Side-chain changes in a minibinder for an Allokutzneria PE family protein

The starting design is a 93-residue minibinder that lays two helices against a mostly helical face of its target, a PE family protein from Allokutzneria. All structures and binding outcomes here come from computation, and none from experiment.

Target sequence: MTAWDDAPPPDTPYQDMRDSLDRVNAQLGQGITYDKVTADWVKKELNEMINIAEKEVQKAAEFYVNTQNINLGKSKAGQAIRAKIVARASDQEGGALRFWVDYHKALITYRNKVASMAQEWERADRNSADNLPGSPR

Starting design: DDDDDEEFEEELEEFEKPIAKKSKKFKKKLESIISDLASAKNPTEQIAALKKLFKITLIFFRNQLKAWRELFEKMAKRSQEKEDEDEDEDEDE

Co-folded model of the target and the binder:
Amino acid sequence: MTAWDDAPPPDTPYQDMRDSLDRVNAQLGQGITYDKVTADWVKKELNEMINIAEKEVQKAAEFYVNTQNINLGKSKAGQAIRAKIVARASDQEGGALRFWVDYHKALITYRNKVASMAQEWERADRNSADNLPGSPR
Amino acid sequence: DDDDDEEFEEELEEFEKPIAKKSKKFKKKLESIISDLASAKNPTEQIAALKKLFKITLIFFRNQLKAWRELFEKMAKRSQEKEDEDEDEDEDE
Repeated sequence: MTAWDDAPPPDTPYQDMRDSLDRVNAQLGQGITYDKVTADWVKKELNEMINIAEKEVQKAAEFYVNTQNINLGKSKAGQAIRAKIVARASDQEGGALRFWVDYHKALITYRNKVASMAQEWERADRNSADNLPGSPR
Repeated sequence: DDDDDEEFEEELEEFEKPIAKKSKKFKKKLESIISDLASAKNPTEQIAALKKLFKITLIFFRNQLKAWRELFEKMAKRSQEKEDEDEDEDEDE
């Protein structure tokens, strides 16, 4: 019999979304190129999402702390509901805090890849133009 | 199989029915947007899909946490009312 504590998390959309972000991060070096203007725009959009996600991490962490002191009485129903709320808020697999930490981290990784590509493009462009006097040839 | 477990399962089932319906709808939207993200051929398409994904994720999570918070508050209020009734009958008559 599947008990509450033995059941896998019933809502797996976190996992699907995590997998999609991992695929996006893996695909950044796979045939998608950025000019400087586009990279700057993408970084701006990502920074906006990163700032929002950071606040969502803070909200999830606050909720999780609040759930750890929940007292719903000693009944089986109260204990089971408390355990489910704590699990849903938690830093464990399937918890909201874990998800937002991971999502925030994935967005930062993506932005850093875009920034790295833009820096490499700028270096390549500078090397195509005249270098500073005194540089070895 | 005691009465608390059956009552708990029934109450949680009624709470989770609308959540499961919203989660199924969210998953369909998610699959569509993930497909767009995976098929993106340029940064414009990629960031557009990512923004949609982020937006629906925010809405879904905020609604989920709100629903769980409301369940917690309902159960805590029910537990408090039970204690207050016992306390009033024992102390403040």

The binder's second helix makes most of the contacts, running from the target's Tyr34 past Trp100 to Ile70, while the first lies alongside Ile81, Met17 and Val24. Each variant is built on and compared with the best design so far, called the template. Changed residues are always the binder's, and the partners they touch are the target's.

What follows from Ile47Val with Leu58Ala? Ile47 packs against Trp41, Val42, Glu45 and Leu46, and Leu58 against Ile52, Glu56 and Trp100.

Prediction: Affinity is expected to fall, so the template stays. Val47 keeps only Trp41 and Val42, and Ala58 only Trp100. Shortening both side chains probably leaves too little packing.

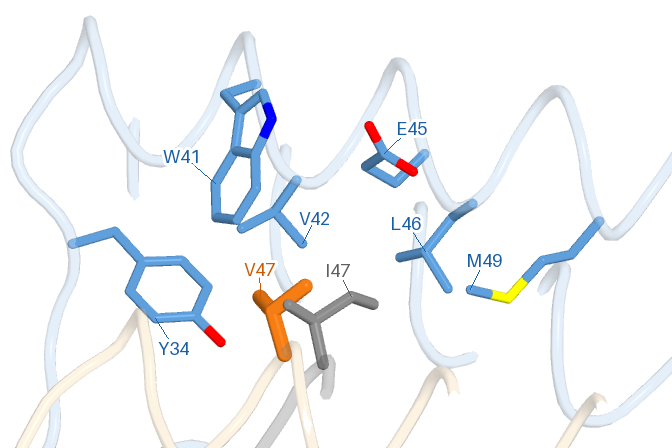
Ile47Val near target Trp41, Val42, Glu45 and Leu46, with the old side chain gray, the new one orange and target residues blue. Dashes in these pictures mark polar contacts in a single prediction; some don't hold up in repeat predictions, and the text doesn't count them.

How does Glu16Tyr with Leu58Met fare? Glu16 forms a salt bridge with Lys84, and Leu58 lies against Ile52, Glu56 and Trp100.

Prediction: The pair is predicted to be deleterious. Tyr16 trades the salt bridge for contact with Trp4 and Ala7, while flexible Met58 holds only Trp100. Either could be responsible.

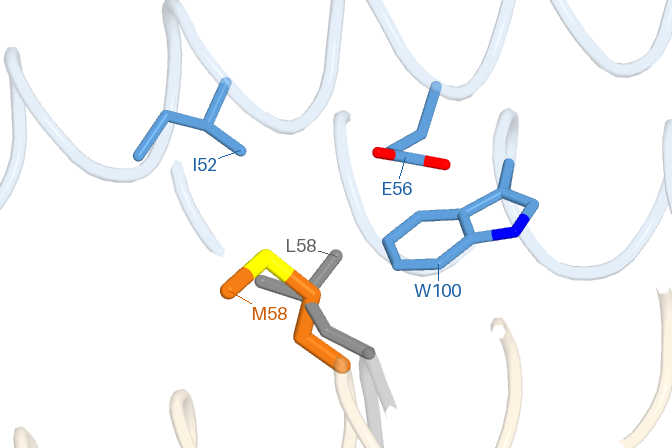
Leu58Met beside target Ile52, Glu56 and Trp100.

What about Phe8Leu with Gln46Ser? Phe8 covers Ala77, Ala80 and Ile81; Gln46 touches Ile32 and hydrogen-bonds to Tyr34 and Tyr110.

Prediction: Predicted affinity is about the same, and the template stands. Leu8 retains Ile81, and Ser46 loses both hydrogen bonds. Those bonds may be dispensable, or offset by a new one from binder Asp5 to target Ser75.

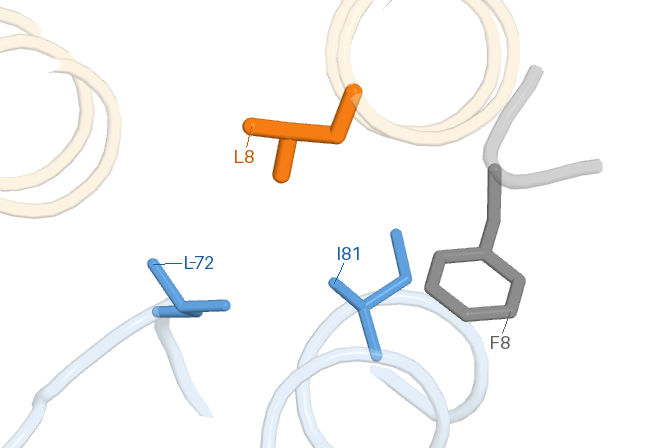
Phe8Leu near target Leu72 and Ile81, with the old binder laid onto the new pose.

What happens with Phe8Ile and Leu58Glu? Phe8 rests on Ala77, Ala80 and Ile81, and Leu58 on Ile52, Glu56 and Trp100.

Prediction: This is a predicted loss. Ile8 reaches only Ala77. Glu58 still touches Trp100 but brings a negative charge close to Glu56, a likely source of repulsion.

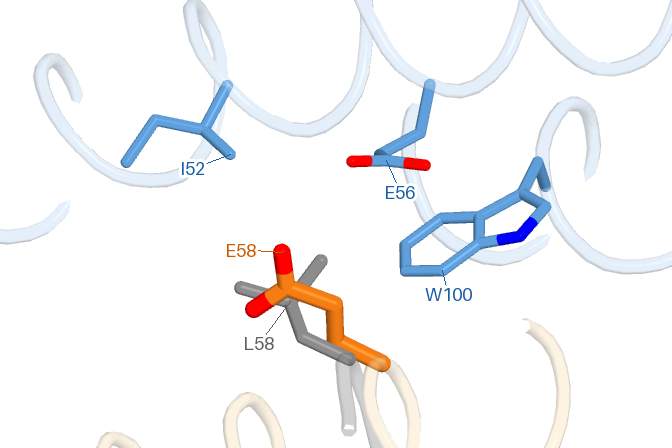
Leu58Glu with target Ile52, Glu56 and Trp100.

How do Leu50Ile and Phe61Tyr compare with the template? Leu50 touches Met49, Leu107 and Tyr110; Phe61 sits among Tyr14, Ala96, Phe99 and Trp100.

Prediction: The variant is predicted to be neutral and is set aside. Ile50 gives up Leu107 and Tyr61 gives up Phe99, but these similar side chains apparently preserve enough packing.

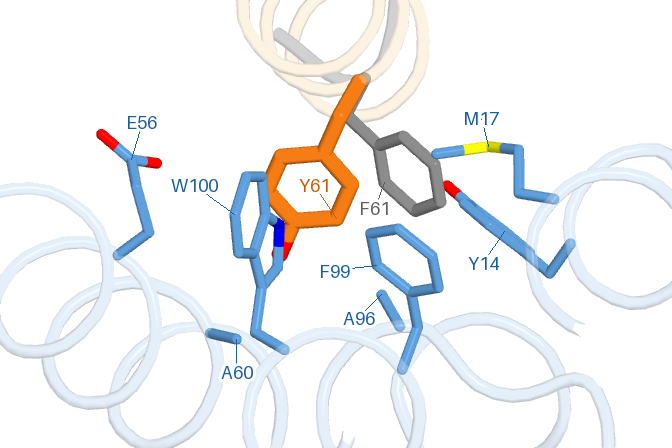
Phe61Tyr among target Tyr14, Ala96, Phe99 and Trp100.

What comes of Gln46Asn with Gln64Asp? Gln46 contacts Ile32 and hydrogen-bonds to Tyr34 and Tyr110, whereas Gln64 has no lasting partner.

Prediction: The result is a predicted gain, and both changes enter the template. Asn46 preserves those contacts, and Asp64 adds a salt bridge with Arg88. The new charge pair is a plausible cause, though neither change is tested alone.

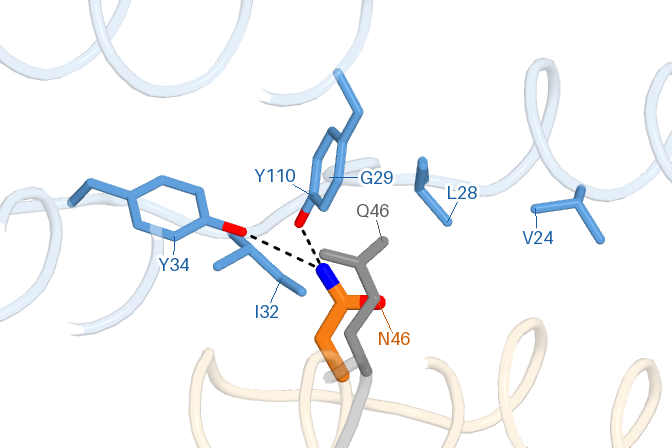
Gln46Asn near target Ile32, Tyr34 and Tyr110.

What is the effect of Leu58Phe with Glu83Ile? Leu58 meets Ile52, Glu56 and Trp100, and Glu83 hydrogen-bonds to Asn71.

Prediction: Predicted affinity is much lower. Phe58 adds Ala53 and Tyr103 to its contacts, while Ile83 loses the hydrogen bond. The ring may crowd the site, since binder Thr57 loses touch with target Tyr103, but the contacts alone do not explain so large a drop.

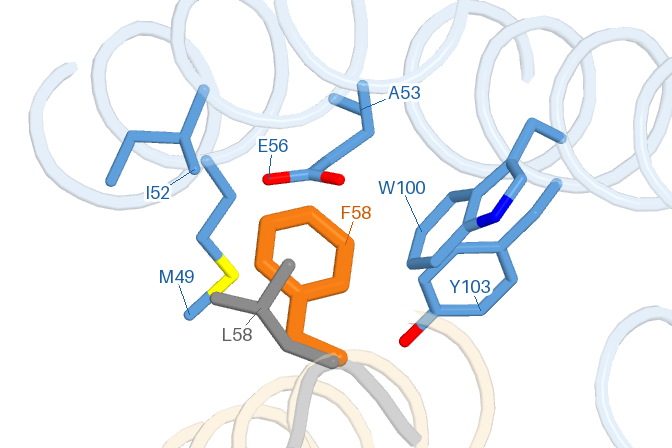
Leu58Phe among target Ile52, Ala53, Glu56, Trp100 and Tyr103.

How does Thr57Asn with Leu65Lys turn out? Thr57 packs against Met17, Phe99 and Tyr103, and Leu65 against Phe63.

Prediction: No clear shift in affinity is predicted, and the template is retained. Both replacements keep the same partners, with lysine's hydrocarbon stem presumably standing in for leucine.

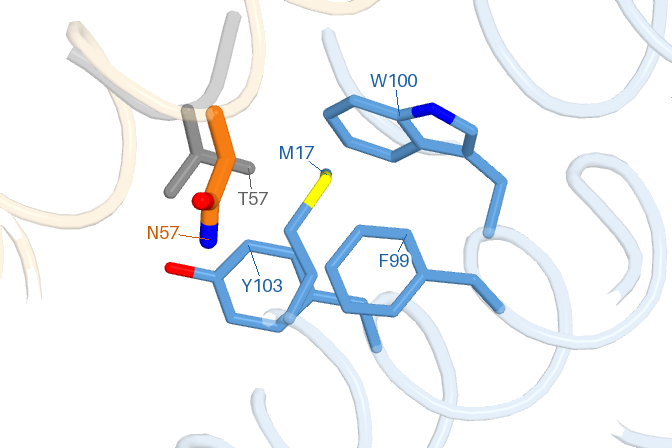
Thr57Asn beside target Met17, Phe99 and Tyr103.

What about Ile19Leu with Leu58Val? Ile19 only grazes Arg88, while Leu58 contacts Ile52, Glu56 and Trp100.

Prediction: The pair is expected to enhance affinity and becomes the template. Leu19 has no stable contact. Val58 keeps Glu56 and Trp100, and binder Phe54 and Thr57 now reach target Trp100 too. A compact, branched side chain may let its neighbors settle, although Leu19 could also contribute.

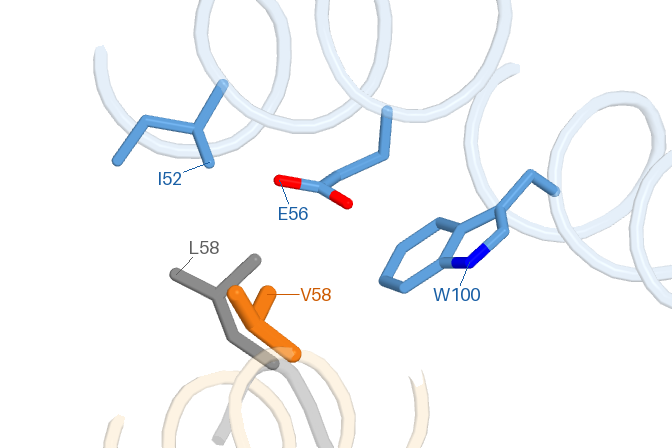
Leu58Val near target Ile52, Glu56 and Trp100.

What do Phe26Tyr and Arg69Glu do? Phe26 leans on Met17, and Arg69 on Phe63.

Prediction: Predicted affinity holds level, so neither is adopted. Each keeps its partner, suggesting that charge matters little at binder position 69.

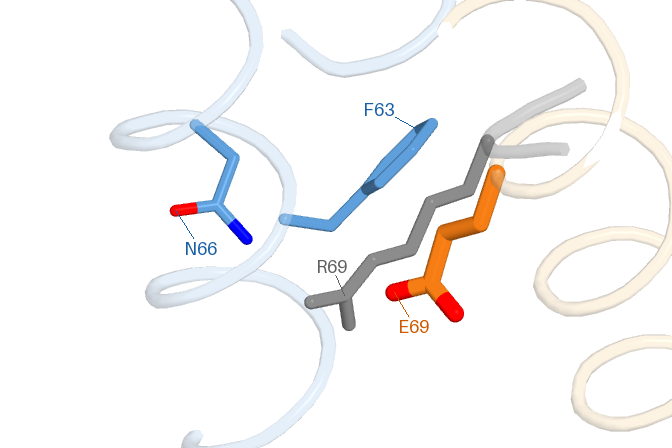
Arg69Glu beside target Phe63 and Asn66.

What results from Phe61Lys with Asp64Leu? Phe61 nestles among Tyr14, Met17, Ala96, Phe99 and Trp100. Asp64 packs against and hydrogen-bonds to Tyr14, and pairs with Arg88.

Prediction: The predicted loss is large. Lys61 gains a salt bridge with Glu56 but keeps only Trp100 of its former partners. Leu64 touches Pro13 and Tyr14 without either polar bond. The new bridge probably cannot repay the lost ring packing and polar pairing.

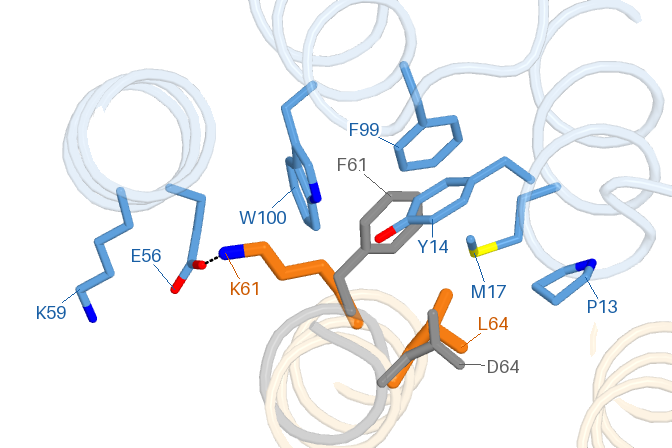
Phe61Lys and Asp64Leu near target Pro13, Tyr14, Glu56 and Trp100.

How does Leu37His with Arg69Phe fare? Leu37 touches Val24 and Leu28, and Arg69 touches Phe63.

Prediction: The combination is predicted to be neutral, leaving the template in place. His37 keeps Val24 and hydrogen-bonds to Gln27 and Tyr110, perhaps compensating for Leu28. Phe69 still rests on Phe63.

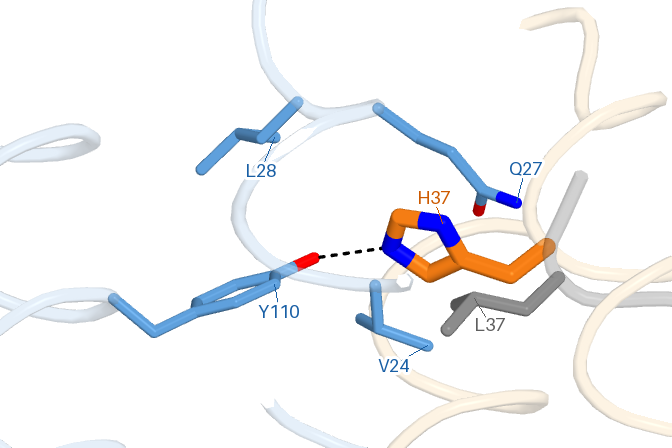
Leu37His among target Val24, Gln27, Leu28 and Tyr110.

What follows from Asn46Ser with Phe54Ser? Asn46 touches Ile32 and hydrogen-bonds to Tyr110. Phe54 is surrounded by Met49, Ile52, Ala53, Trp100, Tyr103 and Leu107.

Prediction: These changes are expected to reduce affinity sharply. Both serines scarcely reach the target. Since an earlier variant tolerated Ser46, the likelier cause is the hydrophobic pocket that Phe54 leaves empty.

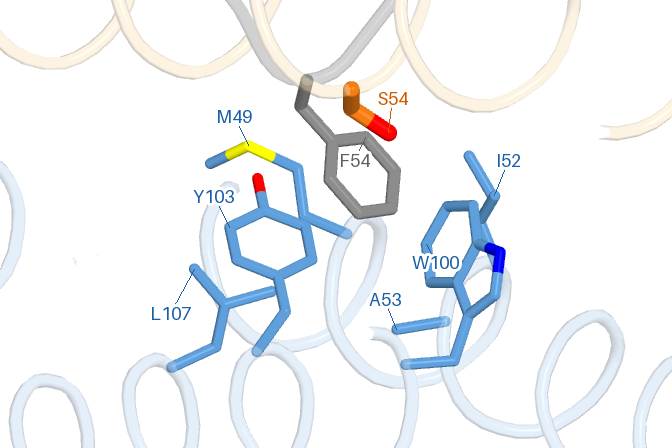
Phe54Ser amid target Met49, Ile52, Ala53, Trp100, Tyr103 and Leu107.

What happens with Leu12Val and Asp64Glu? Leu12 touches Ile81; Asp64 packs against and hydrogen-bonds to Tyr14, and forms a salt bridge with Arg88.

Prediction: Predicted affinity is lower. Val12 keeps Ile81, and Glu64 keeps both polar bonds but no longer packs against Tyr14. The longer acid may fit less snugly, though the smaller valine may share the cost.

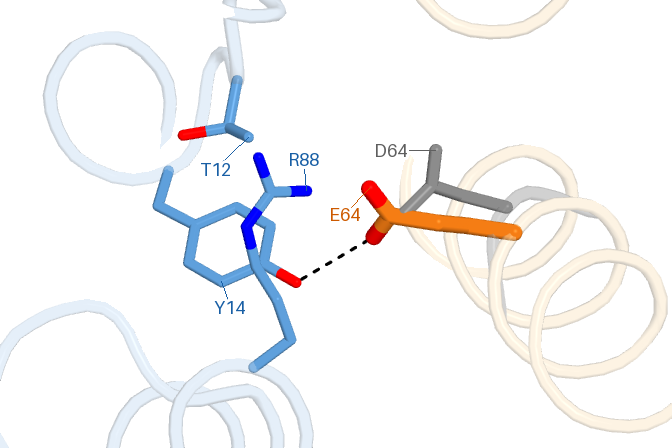
Asp64Glu with target Thr12, Tyr14 and Arg88.

What comes of Phe26Trp with Leu50Tyr? Phe26 contacts Met17, and Leu50 contacts Leu28, Met49 and Tyr110.

Prediction: Affinity is expected to stay much the same, as does the template. Trp26 adds Asp16, and Tyr50 exchanges Leu28 for Val24, Leu46 and Leu107. Both sites seem to have spare room, but filling it brings no predicted benefit.

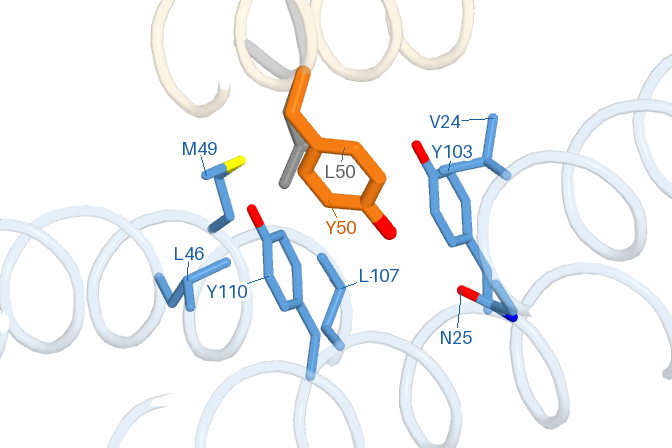
Leu50Tyr among target Val24, Leu46, Met49, Leu107 and Tyr110.

What about Leu37Asp with Phe60Met? Leu37 lies against Val24 and Leu28, and Phe60 against Pro13, Tyr14 and Met17.

Prediction: This variant is predicted to be strongly deleterious. Asp37 merely brushes Arg23, Met60 retains only Pro13, and binder Pro43 and Asn46 lose target Ile32. Thinning two hydrophobic patches at once probably loosens the interface.

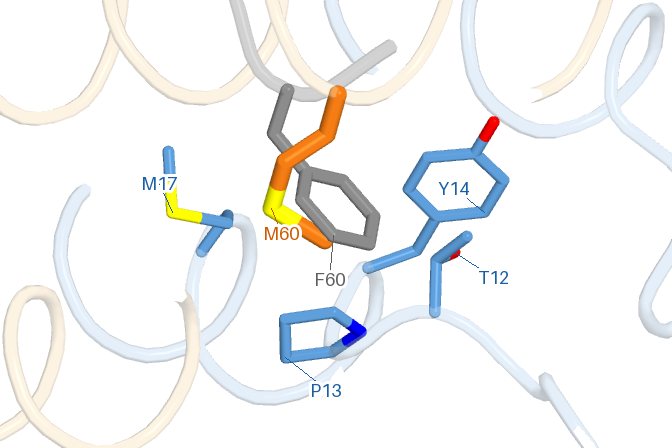
Phe60Met near target Pro13, Tyr14 and Met17.

How do Thr44Lys and Trp68Val turn out? Thr44 hardly reaches Trp41, while Trp68 spans Lys84, Ile85 and Arg88.

Prediction: There is no clear predicted gain or loss, and neither change is kept. Lys44 packs against Trp41, and Val68 against Phe63 and Ile85, which may make up for the missing ring.

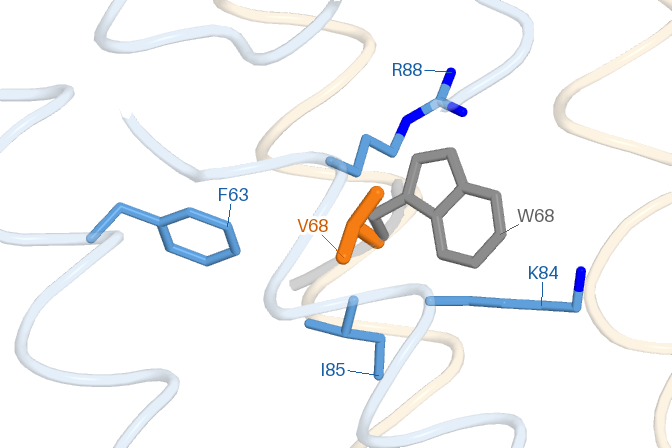
Trp68Val beside target Phe63, Lys84, Ile85 and Arg88.

What is the effect of Glu9Leu with Ser79Val? Glu9 has only a glancing contact with Ala77, as does Ser79 with Leu72 and Gly73.

Prediction: The pair is predicted to be beneficial and joins the template. Leu9 packs against Ala77, Val79 against Asn71 and Leu72, and binder Glu83 regains a hydrogen bond to target Asn71. Nonpolar side chains probably seal this edge better, though their separate shares are unknown.

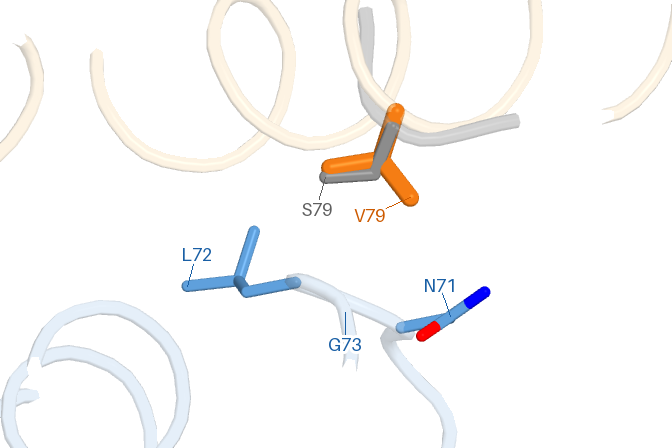
Ser79Val near target Asn71, Leu72 and Gly73.

What do Phe8Leu and Ala76Glu do? Phe8 now rests on Gly78 and Ile81, and Ala76 on Ile70.

Prediction: Predicted affinity is essentially unchanged, so the template remains. Leu8 makes only light contact, while Glu76 hydrogen-bonds to the Asn71 backbone and binder Leu9 reaches target Ile81. These shifts may balance out.

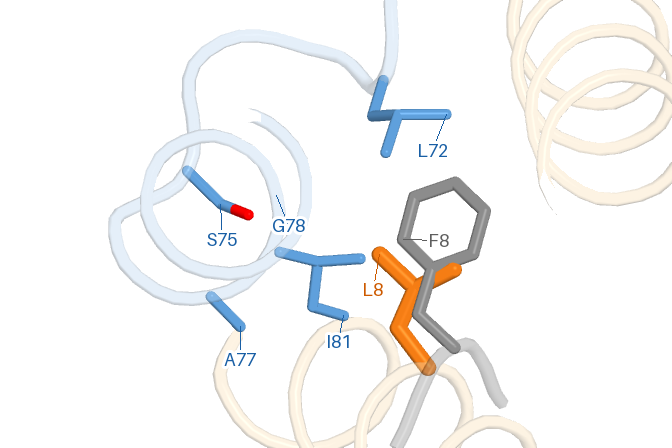
Phe8Leu near target Leu72, Gly78 and Ile81.

The best design overall carries Glu9Leu, Ile19Leu, Gln46Asn, Leu58Val, Gln64Asp and Ser79Val. Its predicted affinity is far higher than the starting design's, and its interface is modelled with confidence.

Final design: DDDDDEEFLEELEEFEKPLAKKSKKFKKKLESIISDLASAKNPTENIAALKKLFKITVIFFRNDLKAWRELFEKMAKRVQEKEDEDEDEDEDE

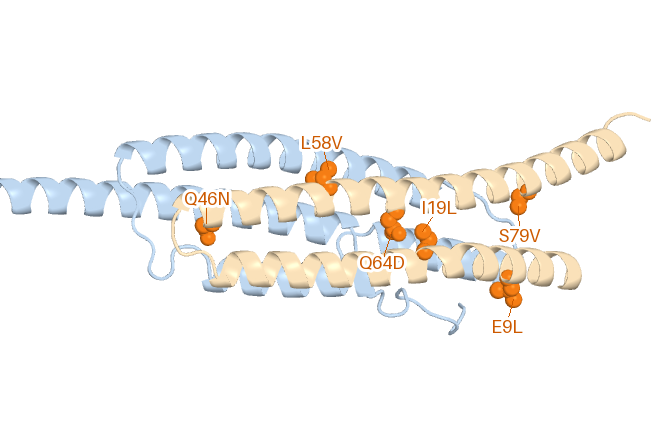
The whole final complex, with the target pale blue, the binder pale orange and side chains that differ from the start as orange spheres.

The predictions favor a binder with aromatic rings at positions 54 and 61, filling the hydrophobic surface around target Trp100, and compact valine between them at 58. They favor a short acid at binder position 64, facing target Tyr14 and Arg88, and nonpolar side chains at 9 and 79, against target Ala77 and Leu72. Binder Leu37, Ile47 and Phe60 appear worth keeping, whereas positions 26, 46, 50 and 69 accept some variety.

Because the changes come in pairs, each warning is an inference. The predictions argue against serine at binder position 54, lysine at 61, leucine or glutamate at 64, aspartate at 37, and alanine, methionine, phenylalanine or glutamate at 58. At the center of this interface, they favor a close fit over added bulk.